Biochemist: The starting design is a 72-residue minibinder: SDPAAEVFEILRFFQEEGQASLLKILLGRVPTLEEKRRVLDELEARVEAEDLSPSQKADFLAAIERIRKALQ

Its target is a bacterial RelE/StbE family addiction module toxin: MVYQIVILSKAFHSLESLDKLTAKRILDKLSWLSQNFDNITHSPLKDAFSGTYKLRVGEWRVIYSFDVDKRVITVHLIGHRRDIYKLH

Predicted starting complex, target first:
């Protein structure tokens, strides 16, 4: 089952700040997440990030949530693994 | 290989409100204005040829036109 992806403002601005190859790699992986949504084990986050999940793209992380009824993945944050959890 | 095909296969999974902005990001890898315009023309042709719903076509075409205007 294929999900549609929405990128929230903060995550979108992060994408705009990345070099173009890295941005494409992240977008490619998000497309893969949408196409394979039902077949993967999602990696949940805890505490302040409860209700969201992480996707790894090299040294970069994508924080997302999803709505199974609407079949929508929402991207909240994109950042380097060193920094992403400091963005609250 | 085919930049328009790559862009189409990525963008088709994103909801419409982000498509124009994502198209701008993906075109950032295309080095010249002339090549960007060619990719947009090829993308439009692909969108017209694909078996998409009328609303999906309208959304894609609107995103393409927004970026064309921005390149002028």
């Amino acid at each position: 089952m294929v999900y549609q992806i929405v990128i929230l403002s903060k995550a979108f601005h992060s994408l705009e700040s990345l070099d173009k190859l890295t941005a494409k790699r992240i977008l490619d992986k998000l497309s893969w997440l949408s196409q394979n949504f039902d077949n993967i084990t999602h990696s949940p986050l805890k505490d302040a990030f409860s209700g969201t999940y992480k996707l790894r793209v090299g040294e970069w992380r994508v924080i997302y949530s999803f709505d199974v009824d609407k079949r929508v993945i929402t991207v909240h944050l994109i950042g380097h693994r060193r920094d992403i959890y400091k963005l609250h | 290989s085919d930049p328009a095909a790559e862009v189409f296969e990525i963008l088709r999974f994103f909801q419409e409100e982000g498509q124009a902005s994502l198209l701008k990001i993906l075109l950032g890898r295309v080095p010249t204005l002339e090549e960007k315009r060619r990719v947009l023309d090829e993308l439009e042709a692909r969108v017209e040829a694909e078996d998409l719903s009328p609303s999906q076509k309208a959304d894609f075409l609107a995103a393409i036109e927004r970026i064309r205007k921005a390149l002028q």

How does the binder sit?

Structural biologist: Its first two helices rest against a helical face of the toxin, while binder Phe13 and Gln15 form backbone hydrogen bonds with target Ile5, in a strand. Every structure and outcome here is computed, not measured.

Biochemist: What does the mutation I25E do?

Structural biologist: Binder Ile25, in the second helix, lies against target Glu16. The variant is predicted to bind worse. It finds no reliable placement, perhaps because the two glutamates repel.

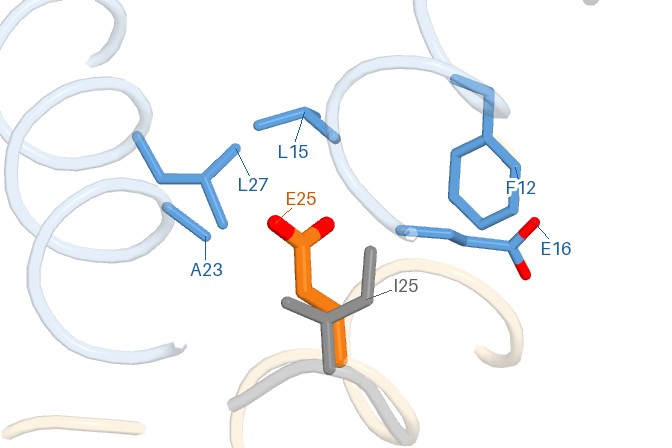
I25E overlaid on the earlier pose, with the old side chain gray, the new one orange, and target residues including Phe12, Leu15 and Glu16 blue. Only one of the repeated predictions is pictured each time, with dashes for its possible hydrogen bonds; the text goes by what most predictions agree on, which may be fewer bonds.

Biochemist: And L26V, next door?

Structural biologist: Binder Leu26 touches target Lys24 and Leu27. Valine brings a predicted loss. The docking becomes uncertain; a shorter, beta-branched side chain may fit that surface poorly.

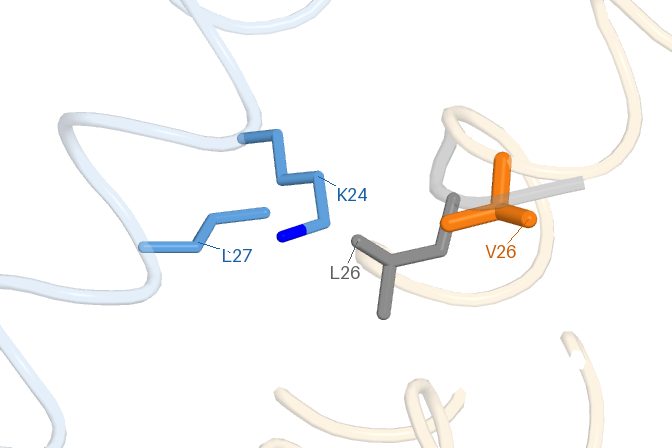
L26V beside target Lys24 and Leu27.

Biochemist: What about L22F/G28E?

Structural biologist: In the binder's second helix, Leu22 meets target Phe12 and Leu27, and Gly28 grazes target Lys20. The pair is expected to make a weaker binder. No clear arrangement emerges. The ring may crowd the interface, but either mutation could be responsible.

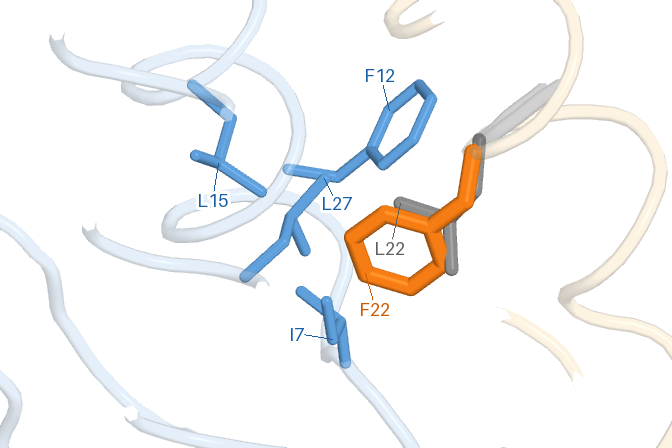
L22F overlaid on the earlier pose, near target Ile7, Phe12 and Leu27.

Biochemist: How does F14D fare?

Structural biologist: Phe14, in the binder's connecting loop, nestles among target Ile5, Ile7, Leu27 and Leu30. Aspartate is predicted to bind worse. Its contacts are uncertain, but burying a charge in that hydrophobic patch is probably costly.

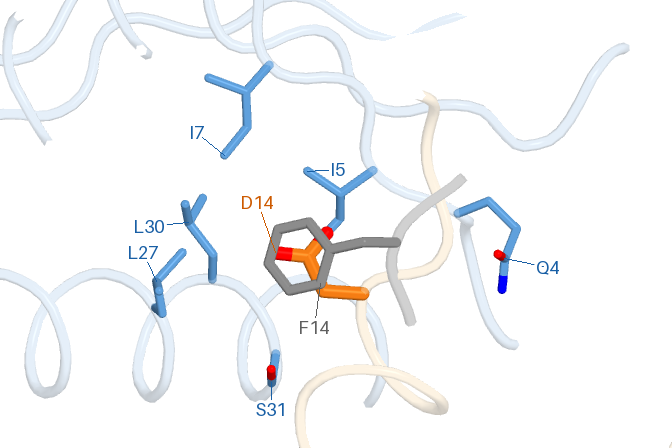
F14D overlaid on the earlier pose, among target Ile5, Ile7, Leu27 and Leu30.

Biochemist: And I10H?

Structural biologist: Ile10, in the binder's first helix, leans on target Leu27. This round gives a predicted loss. The binder cannot be placed with confidence; a polar ring may be a poor partner for leucine.

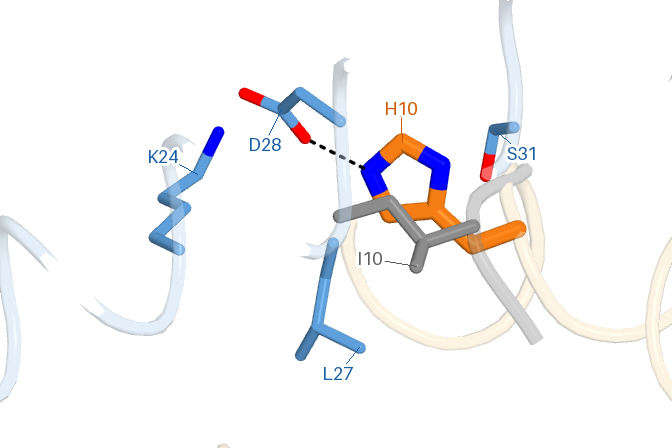
I10H with target Leu27, Asp28 and Ser31.

Biochemist: What happens with F14V?

Structural biologist: It replaces the same binder ring that contacts target Ile5, Ile7, Leu27 and Leu30. Weaker binding is expected, so the start remains the running best. No dependable pose results. Since both aspartate and valine fall short, the patch probably needs bulk as well as hydrophobicity.

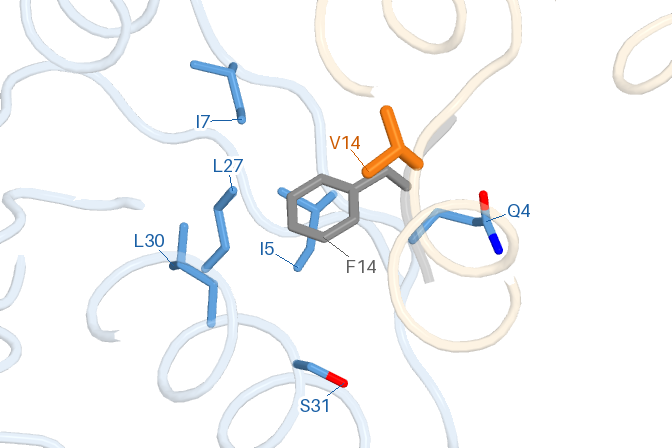
F14V among target Ile5, Ile7, Leu27 and Leu30.

Biochemist: And S21G?

Structural biologist: Binder Ser21, in the second helix, sits against target Phe12. The variant is predicted to bind better and becomes the running best. Glycine only brushes that ring. Removing a polar side chain may let the surfaces settle together, though no new contact explains the gain.

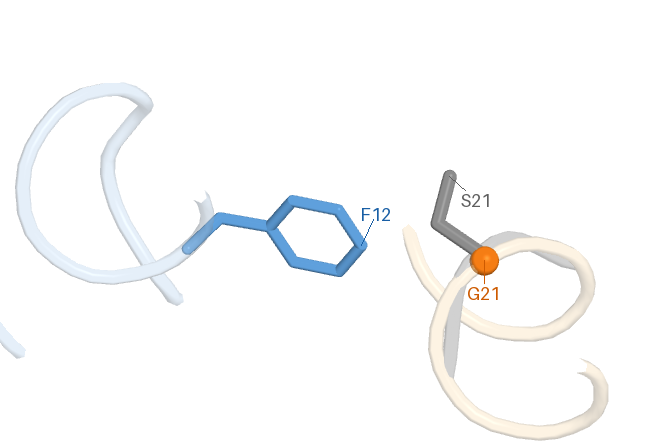
S21G beside target Phe12.

Biochemist: What does I10L/L26I do on that background?

Structural biologist: Binder Ile10 touches target Leu27 and now has a backbone hydrogen bond to target Ser31; binder Leu26 meets target Lys24 and Leu27. The predicted loss is large. The complex is poorly defined, and since both swaps keep size and hydrophobicity, branching probably matters. Their effects cannot be separated here.

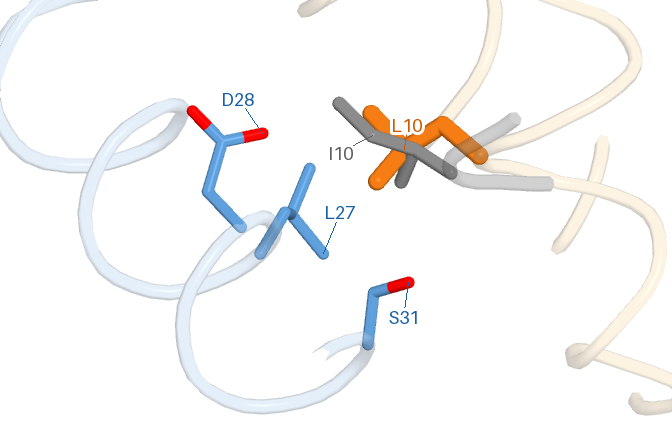
I10L with target Leu27, Asp28 and Ser31.

Biochemist: How about E9H?

Structural biologist: Binder Glu9, in the first helix, hardly reaches target Ser31. Predicted binding is essentially unchanged, and glutamate stays. Histidine makes the same glancing contact, suggesting this side chain contributes little.

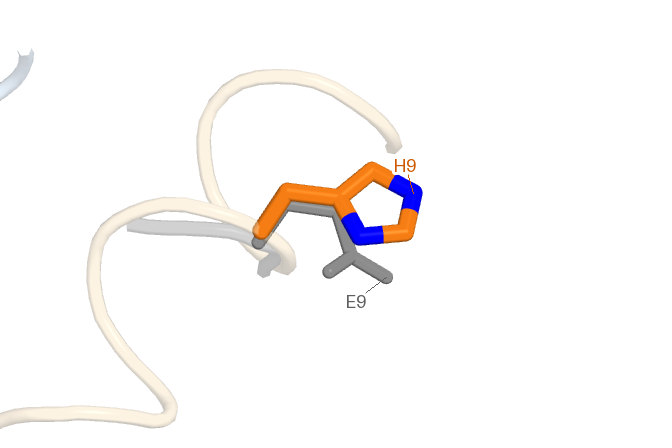
E9H, with no target residue near enough to draw.

Biochemist: And G18R?

Structural biologist: Gly18, in the binder's second helix, has no consistent target contact. The result is a large predicted gain and a new running best. Arg18 lies against target Phe12 and hydrogen-bonds to the backbone of target Ile7, as binder Gln15 now does too. Arginine's length probably lets it cover the ring while its polar tip reaches the strand.

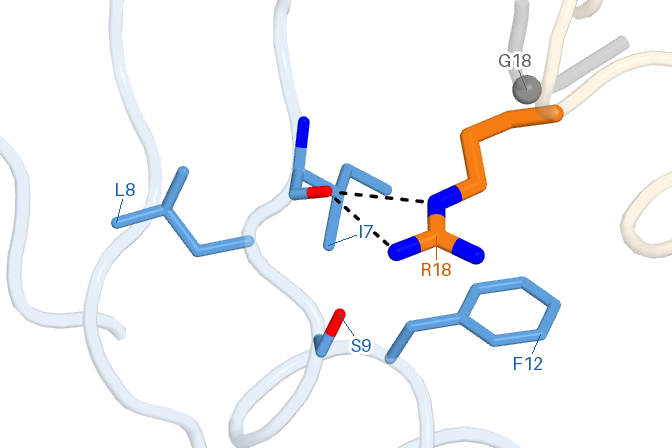
G18R with target Ile7, Leu8, Ser9 and Phe12.

Biochemist: What about R18G/L22I?

Structural biologist: Binder Arg18 holds those contacts, while Leu22 now touches target Ile7, Phe12 and Leu27. This variant is expected to be a weaker binder. Gly18 makes no lasting contact, and Ile22 keeps only target Phe12 and Leu27. Hydrogen bonds from binder Gln15 to target Ile7 and from the binder's Glu9 backbone to target Ser31 also disappear. Given the previous round, losing arginine probably matters; isoleucine's share is unclear.

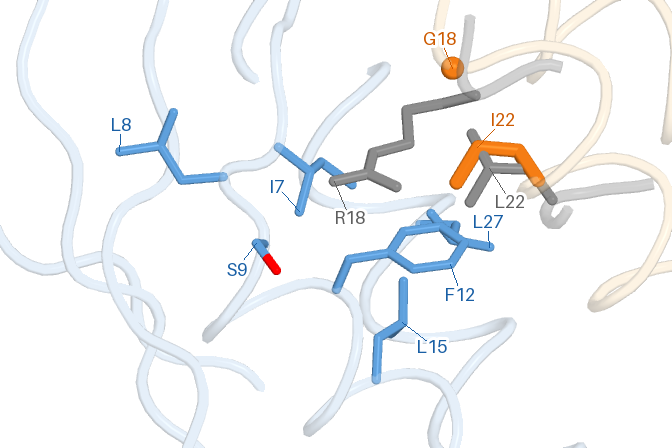
R18G/L22I near target Ile7, Phe12 and Leu27.

Biochemist: And R29K?

Structural biologist: Binder Arg29, in the second helix, lies along target Lys20, Leu21 and Lys24. Lysine is predicted to bind worse. It keeps the charge and still touches the target lysines but loses Leu21, which alone may not explain the result.

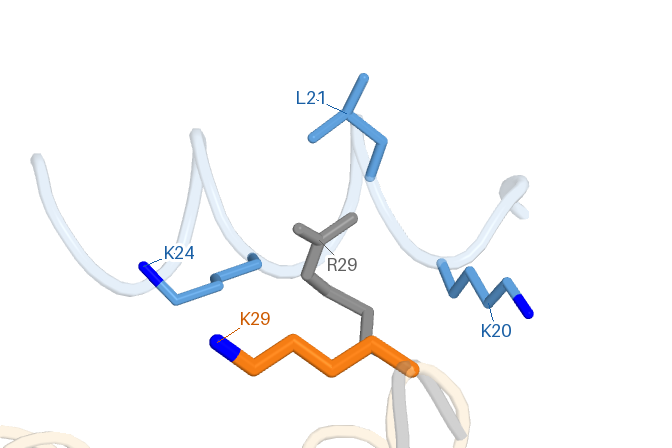
R29K beside target Lys20, Leu21 and Lys24.

Biochemist: How does L22Y/I25V fare?

Structural biologist: Binder Leu22 contacts target Ile7, Phe12 and Leu27, and binder Ile25 now meets target Phe12, Leu15 and Glu16. Far weaker binding is predicted. There is no trustworthy pose to inspect. Tyrosine may force a bulky, polar group into a hydrophobic site, and valine may leave a gap, but neither is tested alone.

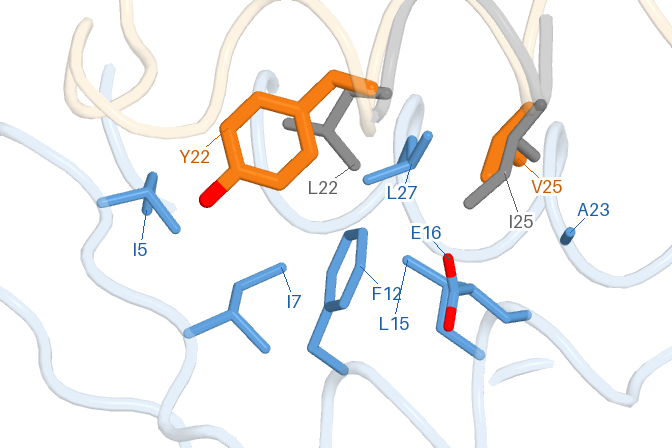
L22Y/I25V among target Ile7, Phe12, Leu15, Glu16 and Leu27.

Biochemist: What does I10F do?

Structural biologist: Binder Ile10 still rests on target Leu27. Phenylalanine brings a large predicted loss. The ring reaches target Lys24, Leu27, Asp28 and Ser31, but other binder residues let go: Glu9 loses its backbone hydrogen bond to target Ser31, Phe13 leaves target Ser34, and Arg29 leaves target Leu21. The ring may act as a wedge, adding local contacts at the expense of the wider fit.

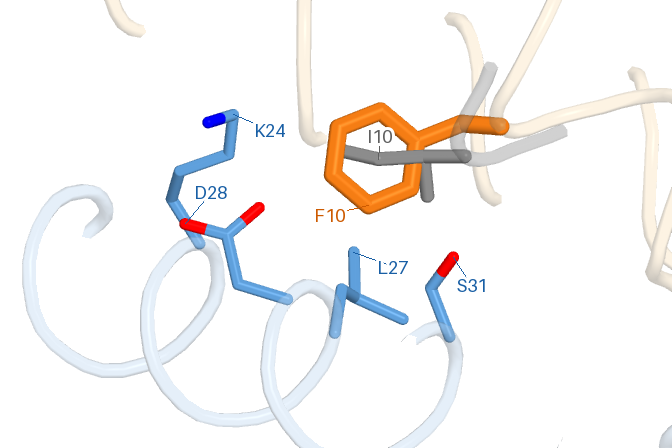
I10F with target Lys24, Leu27, Asp28 and Ser31.

Biochemist: And R29Y?

Structural biologist: Binder Arg29 again starts against target Lys20, Leu21 and Lys24. Predicted binding is about the same, so the running best keeps arginine. Tyrosine touches only target Lys24. It gives up more than lysine does without the penalty, so these contacts do not explain the ranking.

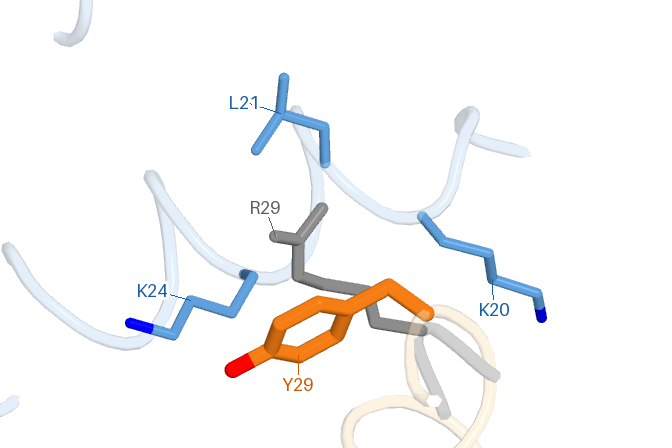
R29Y beside target Lys20, Leu21 and Lys24.

Biochemist: What about V7F/R29V?

Structural biologist: Binder Val7, in the first helix, has no persistent target contact, while Arg29 spans target Lys20, Leu21 and Lys24. The pair is predicted to bind better and is carried forward. Phe7 skims target Lys24, Val29 keeps arginine's partners, and binder Ile10 gains contact with target Asp28. Shedding positive charge near the lysines while preserving the packing may help, but neither mutation can take the credit alone.

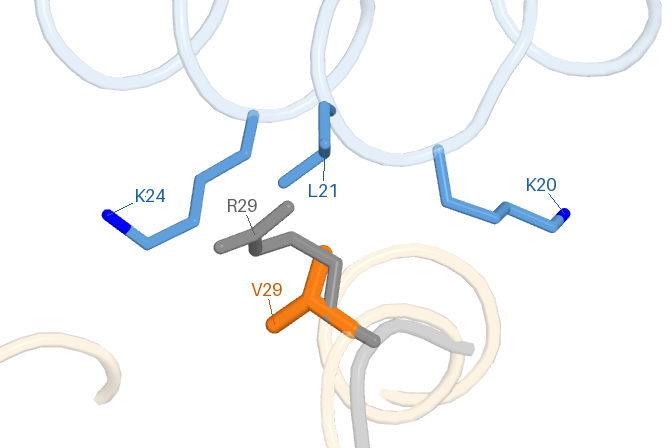
R29V beside target Lys20, Leu21 and Lys24.

Biochemist: Which design ranks highest overall?

Structural biologist: The one carrying V7F/G18R/S21G/R29V, which is predicted to bind far better than the start: SDPAAEFFEILRFFQEERQAGLLKILLGVVPTLEEKRRVLDELEARVEAEDLSPSQKADFLAAIERIRKALQ

Its interface is confidently modelled and includes a salt bridge between binder Glu6 and target Lys24.

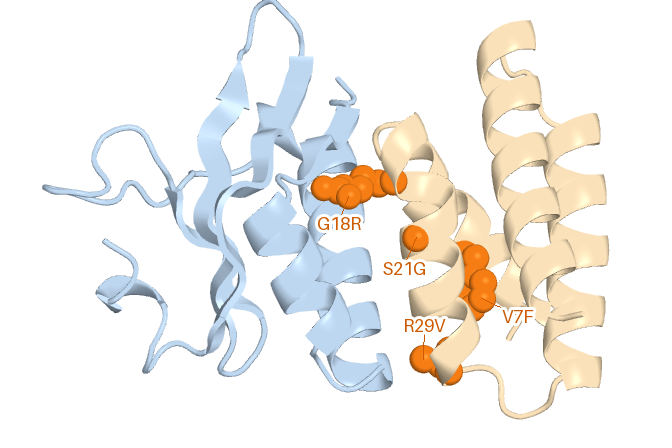
The whole final complex, with the target pale blue, the binder pale orange, and side chains that differ from the start as orange spheres.

Biochemist: So what does this target want from a binder?

Structural biologist: The predictions favor a closely fitted hydrophobic core. Binder Phe14 supplies a large ring for the patch around target Ile5, Ile7, Leu27 and Leu30. Aliphatic binder residues Ile10, Leu22 and Leu26 surround target Leu27, and binder Ile25 covers target Phe12 and Leu15. Binder Phe13, Gln15 and the long Arg18 hydrogen-bond to the target strand's backbone. Glycine is favored over serine at binder position 21, and Val29 is favored in combination with Phe7.

On the binder, they argue against acidic residues at 14 or 25, valine at 14 or 26, histidine or phenylalanine at 10, and lysine at 29. Aromatic rings at 22 also look unfavorable, though that evidence comes only from paired mutations.